The starting design is a 122-residue nanobody modelled against an archaeal serine/threonine protein kinase. Its CDR2 and framework rest on the target's N-terminal strands, while CDR3 reaches across to a neighbouring loop.

Target: MEFFSKGKHGKVYIDGNMAVKETLPRRVKNETFWIKELNRHGIGPKLVEVNKNNFKYEFIKGEFILQYLIKNREWKIIEDVLRQCRQMDKLKMNKLEMHNPYKHIIVTEKKKPILIDFERAYRTENPKNVTQFSQYLASKNFAQTLNMKISRKELISLTKKYKENKTDKNFNEIAKFFRKSFG

Starting design: QVQLQESGGGLVQAGGSLRLSCAASGNTSSIGNMGWYRQAPGKEREFVAGILRDGSTGYADSVKGRFTISRDNAKNTVYLQMNSLKPEDTAVYYCAVRLKDWYFPYNFFAYWGQGTQVTVSS

Computed backbone of the complex, before any changes:
């Protein structure tokens, strides 16, 4: 076991191939509820064990998404994250960090983007995961680094339409827009 | 390359105190997390205490309230103050460091010291 990191609300230890998060019982209950729901859809690290004051989950090895994409320019990575965001919207939940998720998306050696850290996840009738991640993809740091050509007028129109009516059709228009922008 | 030098081990009676030091040298600008581990005869090496670059600390349950980890980032040195020592604390104590990495953390090496013996007599 190794003391690995501290967040606002808990401590993380590495124990072999597992991470152990130590935090308050209320926070264990909330975060593990969302991890359980997300794991049913192949999202997040596998939840292994839940205790009163800690929980254990798969320790994700890999690279942060932007650093991975600089080395390996692969649309499938962005597409996968967009579809995970769509699924989170369908579950009527929000992962607060999706507007700046640089350190919350790890690309594994198997080329799978894993979203991590659901401590600030919450239930909502107005989920923003797709639209917040879209804003990140269009940000100066992300879009310029990957040489993506973004029509901000078109993106604002598409995300507004999706926000008003969260259908698969409106999601697919956003995904198609970013595929075209990515090249 | 990072090189670790441990000091402060020895023989002490139960209830006594020792202070371990570990100085890092070499390419130290990238040092992130630092920690102490121990290995008793016939047992696996176990975590004792860790300290992050920002000074946040974590402890094994067996040493909470008795041991205190600290670091001096300017000297690249980590310390372990061991109070209320018990015979069960008898072990070789190892210093370890991980390098700071902008990638997620298993993209860096852990460096280990040679170890210092701590013997607690009853």
């Amino acid at each position: 076991m190794e003391f690995f990191s501290k967040g606002k609300h808990g401590k993380v230890y590495i124990d072999g191939n597992m991470a152990v998060k130590e935090t308050l019982p209320r926070r264990v209950k909330n975060e593990t509820f969302w991890i359980k729901e997300l794991n049913r859809h192949g999202i997040g690290p596998k939840l292994v064990e839940v205790n009163k004051n800690n929980f254990k989950y798969e320790f994700i090895k890999g690279e942060f998404i932007l650093q991975y994409l600089i080395k390996n320019r692969e649309w499938k990575i962005i597409e996968d994250v967009l579809r995970q965001c769509r699924q989170m919207d369908k579950l009527k939940m929000n992962k607060l960090e999706m507007h700046n998720p640089y350190k919350h998306i790890i690309v594994t050696e198997k080329k799978k983007p894993i979203l991590i850290d659901f401590e600030r996840a919450y239930r909502t009738e107005n989920p923003k995961n797709v639209t917040q991640f879209s804003q990140y993809l269009a940000s100066k740091n992300f879009a310029q680094t990957l040489n993506m050509k973004i029509s901000r007028k078109e993106l604002i129109s598409l995300t507004k339409k999706y926000k008003e009516n969260k259908t698969d059709k409106n999601f697919n228009e956003i995904a198609k827009f970013f595929r075209k922008s990515f090249g | 390359q990072v090189q670790l030098q441990e000091s402060g081990g020895g023989l002490v009676q139960a209830g006594g105190s020792l202070r371990l030091s570990c100085a890092a040298s070499g390419n130290t600008s990238s040092i992130g997390n630092m920690g102490w581990y121990r290995q008793a005869p016939g047992k696996e090496r176990e975590f004792v205490a860790g300290i992050l670059r920002d000074g946040s600390t974590g402890y094994a349950d067996s040493v909470k309230g008795r041991f205190t980890i600290s670091r001096d980032n300017a000297k690249n040195t980590v310390y372990l103050q061991m109070n209320s020592l018990k015979p069960e604390d008898t072990a070789v104590y190892y210093c370890a460091v991980r390098l700071k990495d902008w990638y997620f953390p298993y993209n860096f090496f852990a460096y280990w010291g040679q170890g210092t013996q701590v013997t607690v007599s009853s």

All structures and outcomes here are computed rather than measured, so real binding may differ. Residues are numbered sequentially along each chain, not by an antibody scheme.

The binder's Phe47, Leu52 and Ser56 gather around target Phe3. Binder Asn33 hydrogen-bonds to the backbone of target Phe4, and binder Arg98 forms a salt bridge with target Glu2. Further along CDR3, Phe104 lies on a hydrophobic patch formed by the target's Phe4, Phe59, Phe64, Ile106 and Ile116.

Each round makes substitutions in the reference, the best binder so far, beginning with this design.

## Round 1

Would G58W/P105Y/Y106W disrupt binding to the target?

Result: Yes, predicted binding weakens. In the reference, CDR2's Gly58 grazes target Phe3, Lys11 and Tyr13. In CDR3, Pro105 rests on target Phe4 and Phe59, and Tyr106 on target Lys61. The larger aromatic replacements may crowd these surfaces, but the variant cannot be placed reliably, so its contacts are unknown.

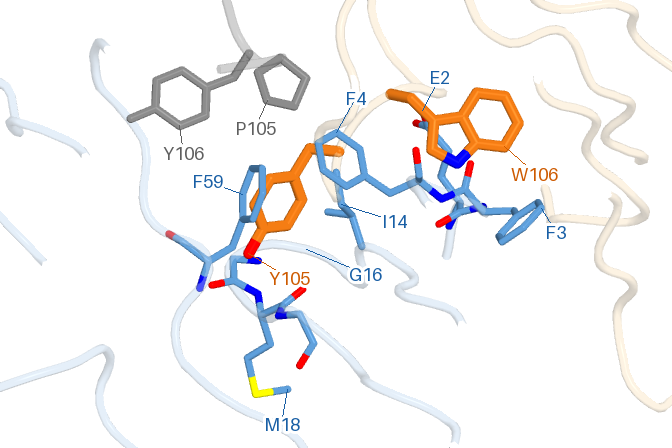
Y106W and P105Y overlaid on the reference pose, with old side chains gray, new ones orange and target residues, including Phe4, Ile14 and Phe59, blue. Dashes in these pictures mark polar contacts in a single prediction; some don't hold up in repeat predictions, and the text doesn't count them.

## Round 2

Is binding increased, decreased or unchanged with S56G/N107L?

Result: Decreased, in the prediction. Glycine removes the CDR2 serine side chain beside target Phe3 and Lys6 and may loosen the loop. CDR3's Asn107 has no stable contact to lose. No dependable pose emerges, and either substitution could be responsible.

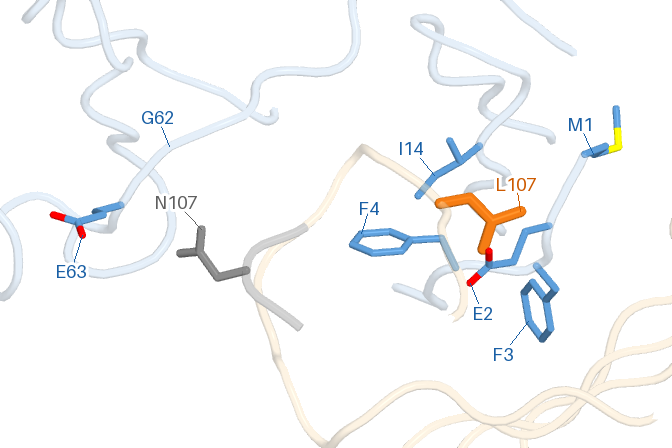
N107L overlaid on the reference pose, with target Glu2, Phe4 and Gly62.

## Round 3

Does G50E/Y103F leave binding unchanged?

Result: No, modelled binding goes down. CDR2's Gly50 lightly touches target Phe3, where a charged glutamate may fit poorly. CDR3's Tyr103, which lies against target Glu63, loses its hydroxyl. The variant's placement is too uncertain to show new contacts.

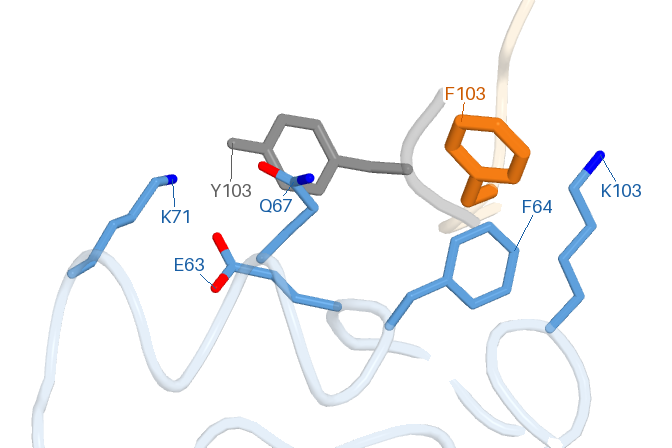
Y103F overlaid on the reference pose, with target Glu63, Phe64 and Gln67.

## Round 4

How does G50T/Y59N stack up against the reference?

Result: Behind it in predicted binding. In CDR2, Gly50 only brushes target Phe3, and Tyr59 target Tyr13. These faint contacts do not explain the decline, and the variant offers no reliable pose for comparison.

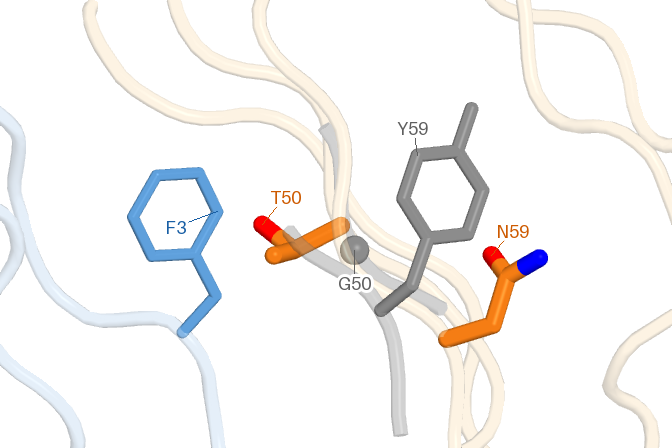
G50T and Y59N with target Phe3.

## Round 5

Can S56R/Y106W out-bind the reference?

Result: No, it is predicted to fall short. Arginine at binder position 56 would bring a positive charge near target Lys6, which may repel it. Tryptophan enlarges the CDR3 ring resting on target Lys61. Where either new side chain settles is unresolved.

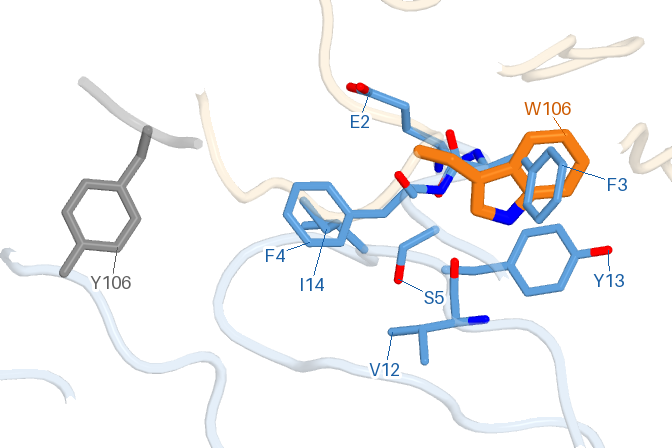
Y106W overlaid on the reference pose, with target Glu2, Phe4 and Ile14.

## Round 6

Does G58W/Y103V retain less affinity than the reference?

Result: Yes, its expected affinity is lower. Tryptophan again adds bulk near target Phe3, Lys11 and Tyr13, while valine removes the ring lying against target Glu63. Crowding or lost packing could be the cause, though there is no trustworthy pose to check.

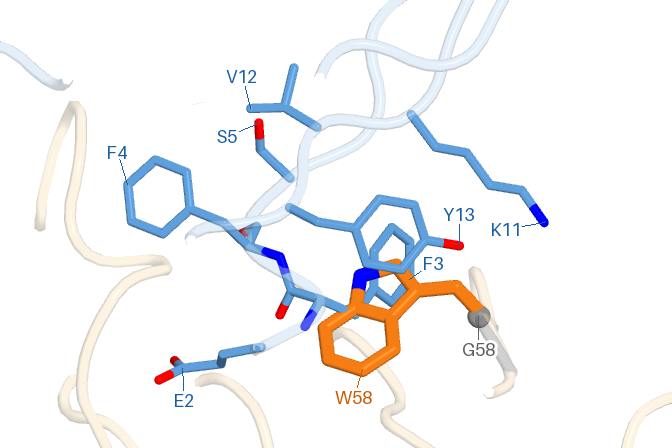
G58W overlaid on the reference pose, with target Phe3, Lys11 and Tyr13.

## Round 7

Would I51K/F104V disrupt binding?

Result: Yes, computed binding suffers. Valine may cover the target's hydrophobic patch less fully than binder Phe104, with nothing to make up the difference. CDR2's Ile51 hardly touches target Phe3, but a charge there could disturb the loop. The variant has no clear placement.

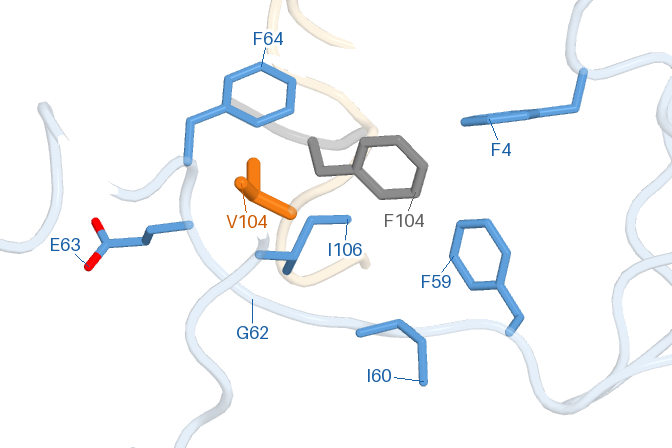
F104V with target Phe4, Phe59, Phe64 and Ile106.

## Round 8

Does F104Y/Y106R increase binding, decrease it or leave it unchanged?

Result: It increases predicted binding, and the variant replaces the starting design as the reference. Binder Tyr104 keeps phenylalanine's contacts with the hydrophobic patch while adding a hydroxyl. Binder Arg106 trades packing against target Lys61 for glancing contact with target Lys61 and Glu109. Attraction to that glutamate might help, but the contacts do not clearly explain the gain.

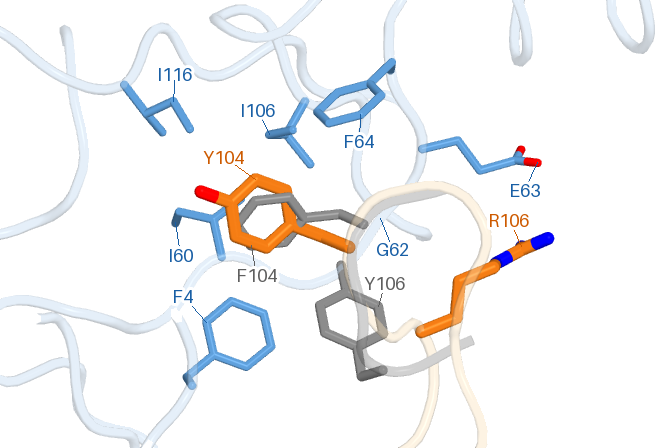
F104Y and Y106R with target Phe4, Phe64, Ile106 and Ile116.

## Round 9

Does Y103D/R106H leave binding unchanged?

Result: No, predicted binding drops sharply. Aspartate replaces the ring against target Glu63 with a like charge, which may be repelled. Histidine is shorter than arginine and mostly neutral, so any attraction to target Glu109 probably fades. The new contacts cannot be determined.

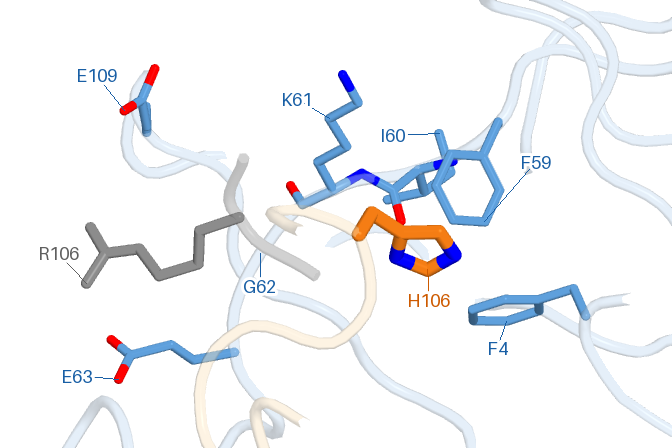
R106H overlaid on the reference pose, with target Lys61 and Glu109.

## Round 10

How does N33H/R98H stack up against the reference?

Result: Far behind it in modelled binding. CDR1's Asn33 bonds to the backbone of target Phe4, and CDR3's Arg98 pairs with target Glu2. Histidine probably reproduces neither asparagine's geometry nor arginine's reach and charge. No convincing pose forms, and the two effects cannot be separated.

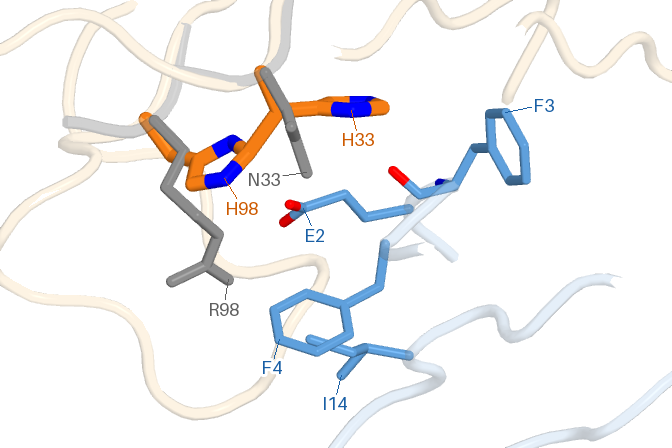
N33H and R98H overlaid on the reference pose, with target Glu2 and Phe4.

## Round 11

Can Y104R/P105I/F109R out-bind the reference?

Result: Yes, it is predicted to, and all three substitutions carry forward. Binder Arg104 gives up most of tyrosine's hydrophobic contacts, keeping target Phe64 and gaining a backbone-to-backbone hydrogen bond with target Gly62. Binder Ile105 only grazes that glycine, whereas proline rests on target Phe4 and Phe59. Binder position 109 has no lasting contact before or after.

Meanwhile, binder Trp102 leaves target Gln67 to cover target Phe4, Ile14 and Phe59, and binder Tyr37 loses a hydrogen bond to the backbone of target Met1. Removing proline may let CDR3 rearrange so that another ring covers the patch, though no substitution is tested alone.

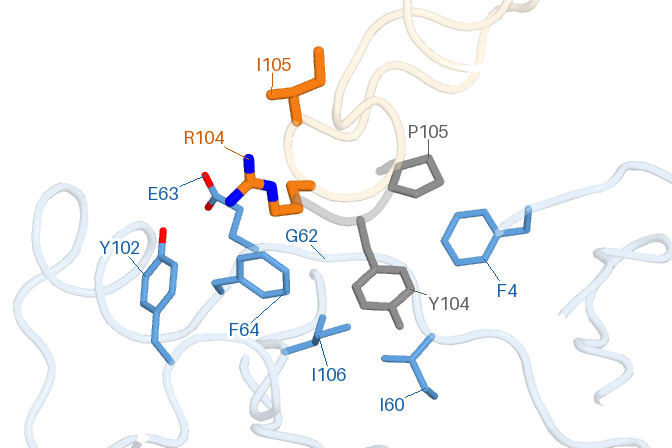
Y104R and P105I with target Phe4, Gly62 and Phe64.

## Round 12

Does L52H/G58L retain less affinity than the reference?

Result: Yes, its predicted affinity is much lower. Binder Leu52 nestles against target Phe3, Ser5 and Lys6, a fit that polar histidine may spoil. Leucine at binder position 58 may crowd the target's strands, as suggested for tryptophan. The variant's pose remains uncertain.

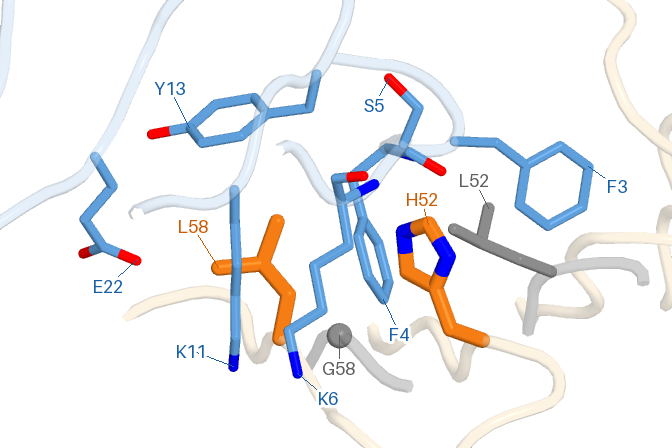
L52H and G58L with target Phe3, Lys6, Lys11 and Tyr13.

## Round 13

Would N33W/L52F/R98M disrupt binding?

Result: Yes, modelled binding is severely disrupted, and the binder sits differently. The hydrogen bond to target Phe4, the salt bridge to target Glu2 and leucine's packing around target Phe3 disappear. Binder Phe52 instead meets target Gln67, Ile70 and Lys71, while binder Trp33 and Met98 merely skim target Ile70 and Thr145, respectively. Together, the original residues appear to anchor the binder to the strands.

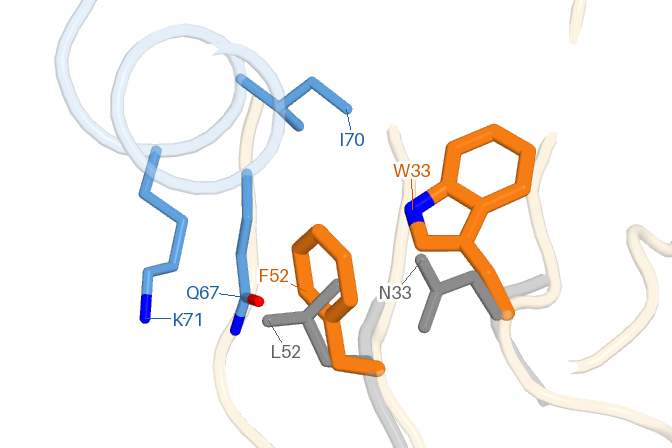
L52F and N33W with target Gln67, Ile70 and Lys71, the old binder overlaid on the new pose.

## Round 14

Is binding increased, decreased or unchanged with Y103I/R106Y?

Result: Greatly increased, in the prediction, making this the new reference. Beforehand, binder Tyr103 lies on target Phe4, Phe59 and Phe64, its backbone bonded to that of target Gly62. Isoleucine instead sits against target Glu63 and Gln67 and pairs backbones with target Phe64. Binder Ile105 takes over the Gly62 bond and also meets target Phe4.

Where binder Arg106 only brushes target Glu109, the restored tyrosine hydrogen-bonds to target Glu2 and covers target Phe4, Ile14 and Phe59. Binder Trp102 leaves that surface and forms a backbone hydrogen bond with target Tyr102. The gain plausibly comes from this shift of CDR3, which gives binder Tyr106 a different role from its original one, using both ring and hydroxyl.

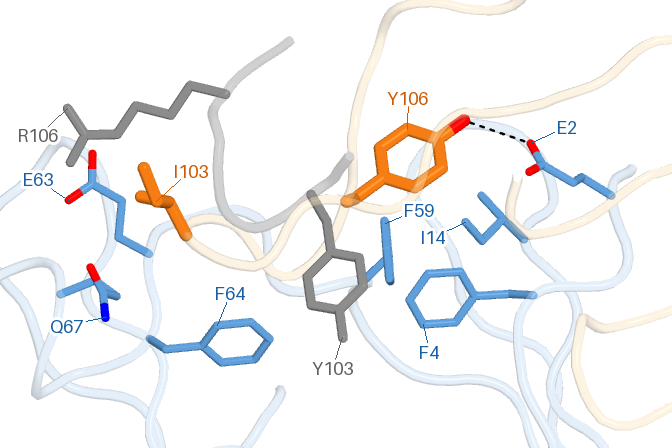
Y103I and R106Y with target Glu2, Phe4, Phe59 and Phe64, the old binder overlaid on the new pose.

## Round 15

Does G50V/I103S leave binding unchanged?

Result: No, computed binding falls steeply. Valine at binder position 50, like glutamate and threonine earlier, may lack room near target Phe3. Serine offers less surface than isoleucine to target Glu63 and Gln67. Without a reliable pose, both explanations are tentative.

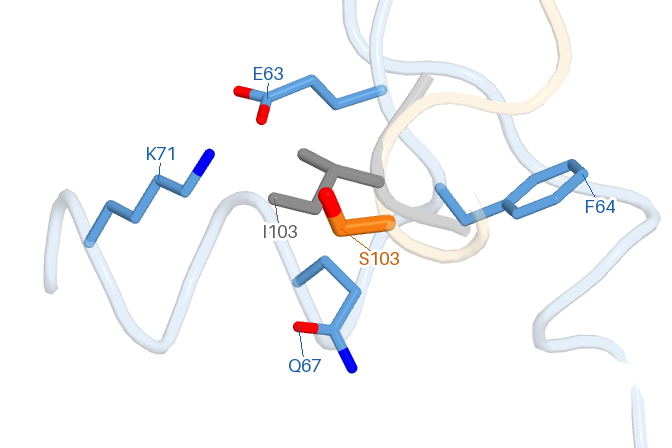
I103S with target Glu63, Phe64 and Gln67.

## What the predictions favor

The best design comes from round 14, with predicted binding far better than at the start. Its net substitutions are Y103I/F104R/P105I/F109R.

Final design: QVQLQESGGGLVQAGGSLRLSCAASGNTSSIGNMGWYRQAPGKEREFVAGILRDGSTGYADSVKGRFTISRDNAKNTVYLQMNSLKPEDTAVYYCAVRLKDWIRIYNFRAYWGQGTQVTVSS

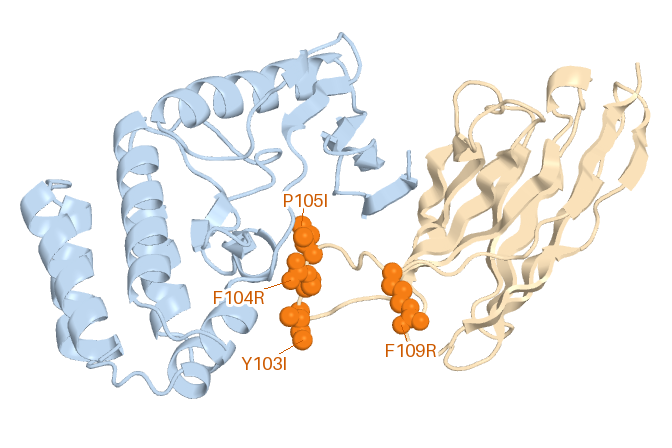
The final complex, with the target pale blue, the binder pale orange and side chains that differ from the start as orange spheres.

On the target's strands, the predictions favor hydrophobic packing around Phe3, supplied by binder Phe47 and Leu52. They also favor a compact hydrogen-bonding residue, binder Asn33, at the backbone of target Phe4, and a long positive one, binder Arg98, at target Glu2.

In CDR3, they favor backbone pairing with target Phe64 and Gly62 through the nonpolar Ile103 and Ile105. Between these, binder Arg104 forms a salt bridge with target Glu63. Every reference also keeps an aromatic ring on target Phe4 and Phe59, ultimately binder Tyr106, so covering that patch seems to matter more than which position does it.

The predictions disfavor enlarging binder Gly50 or Gly58, replacing its Asn33, Leu52, Ser56 or Arg98, and putting a small polar or acidic residue at position 103. Because the substitutions come in combinations, each preference remains an inference.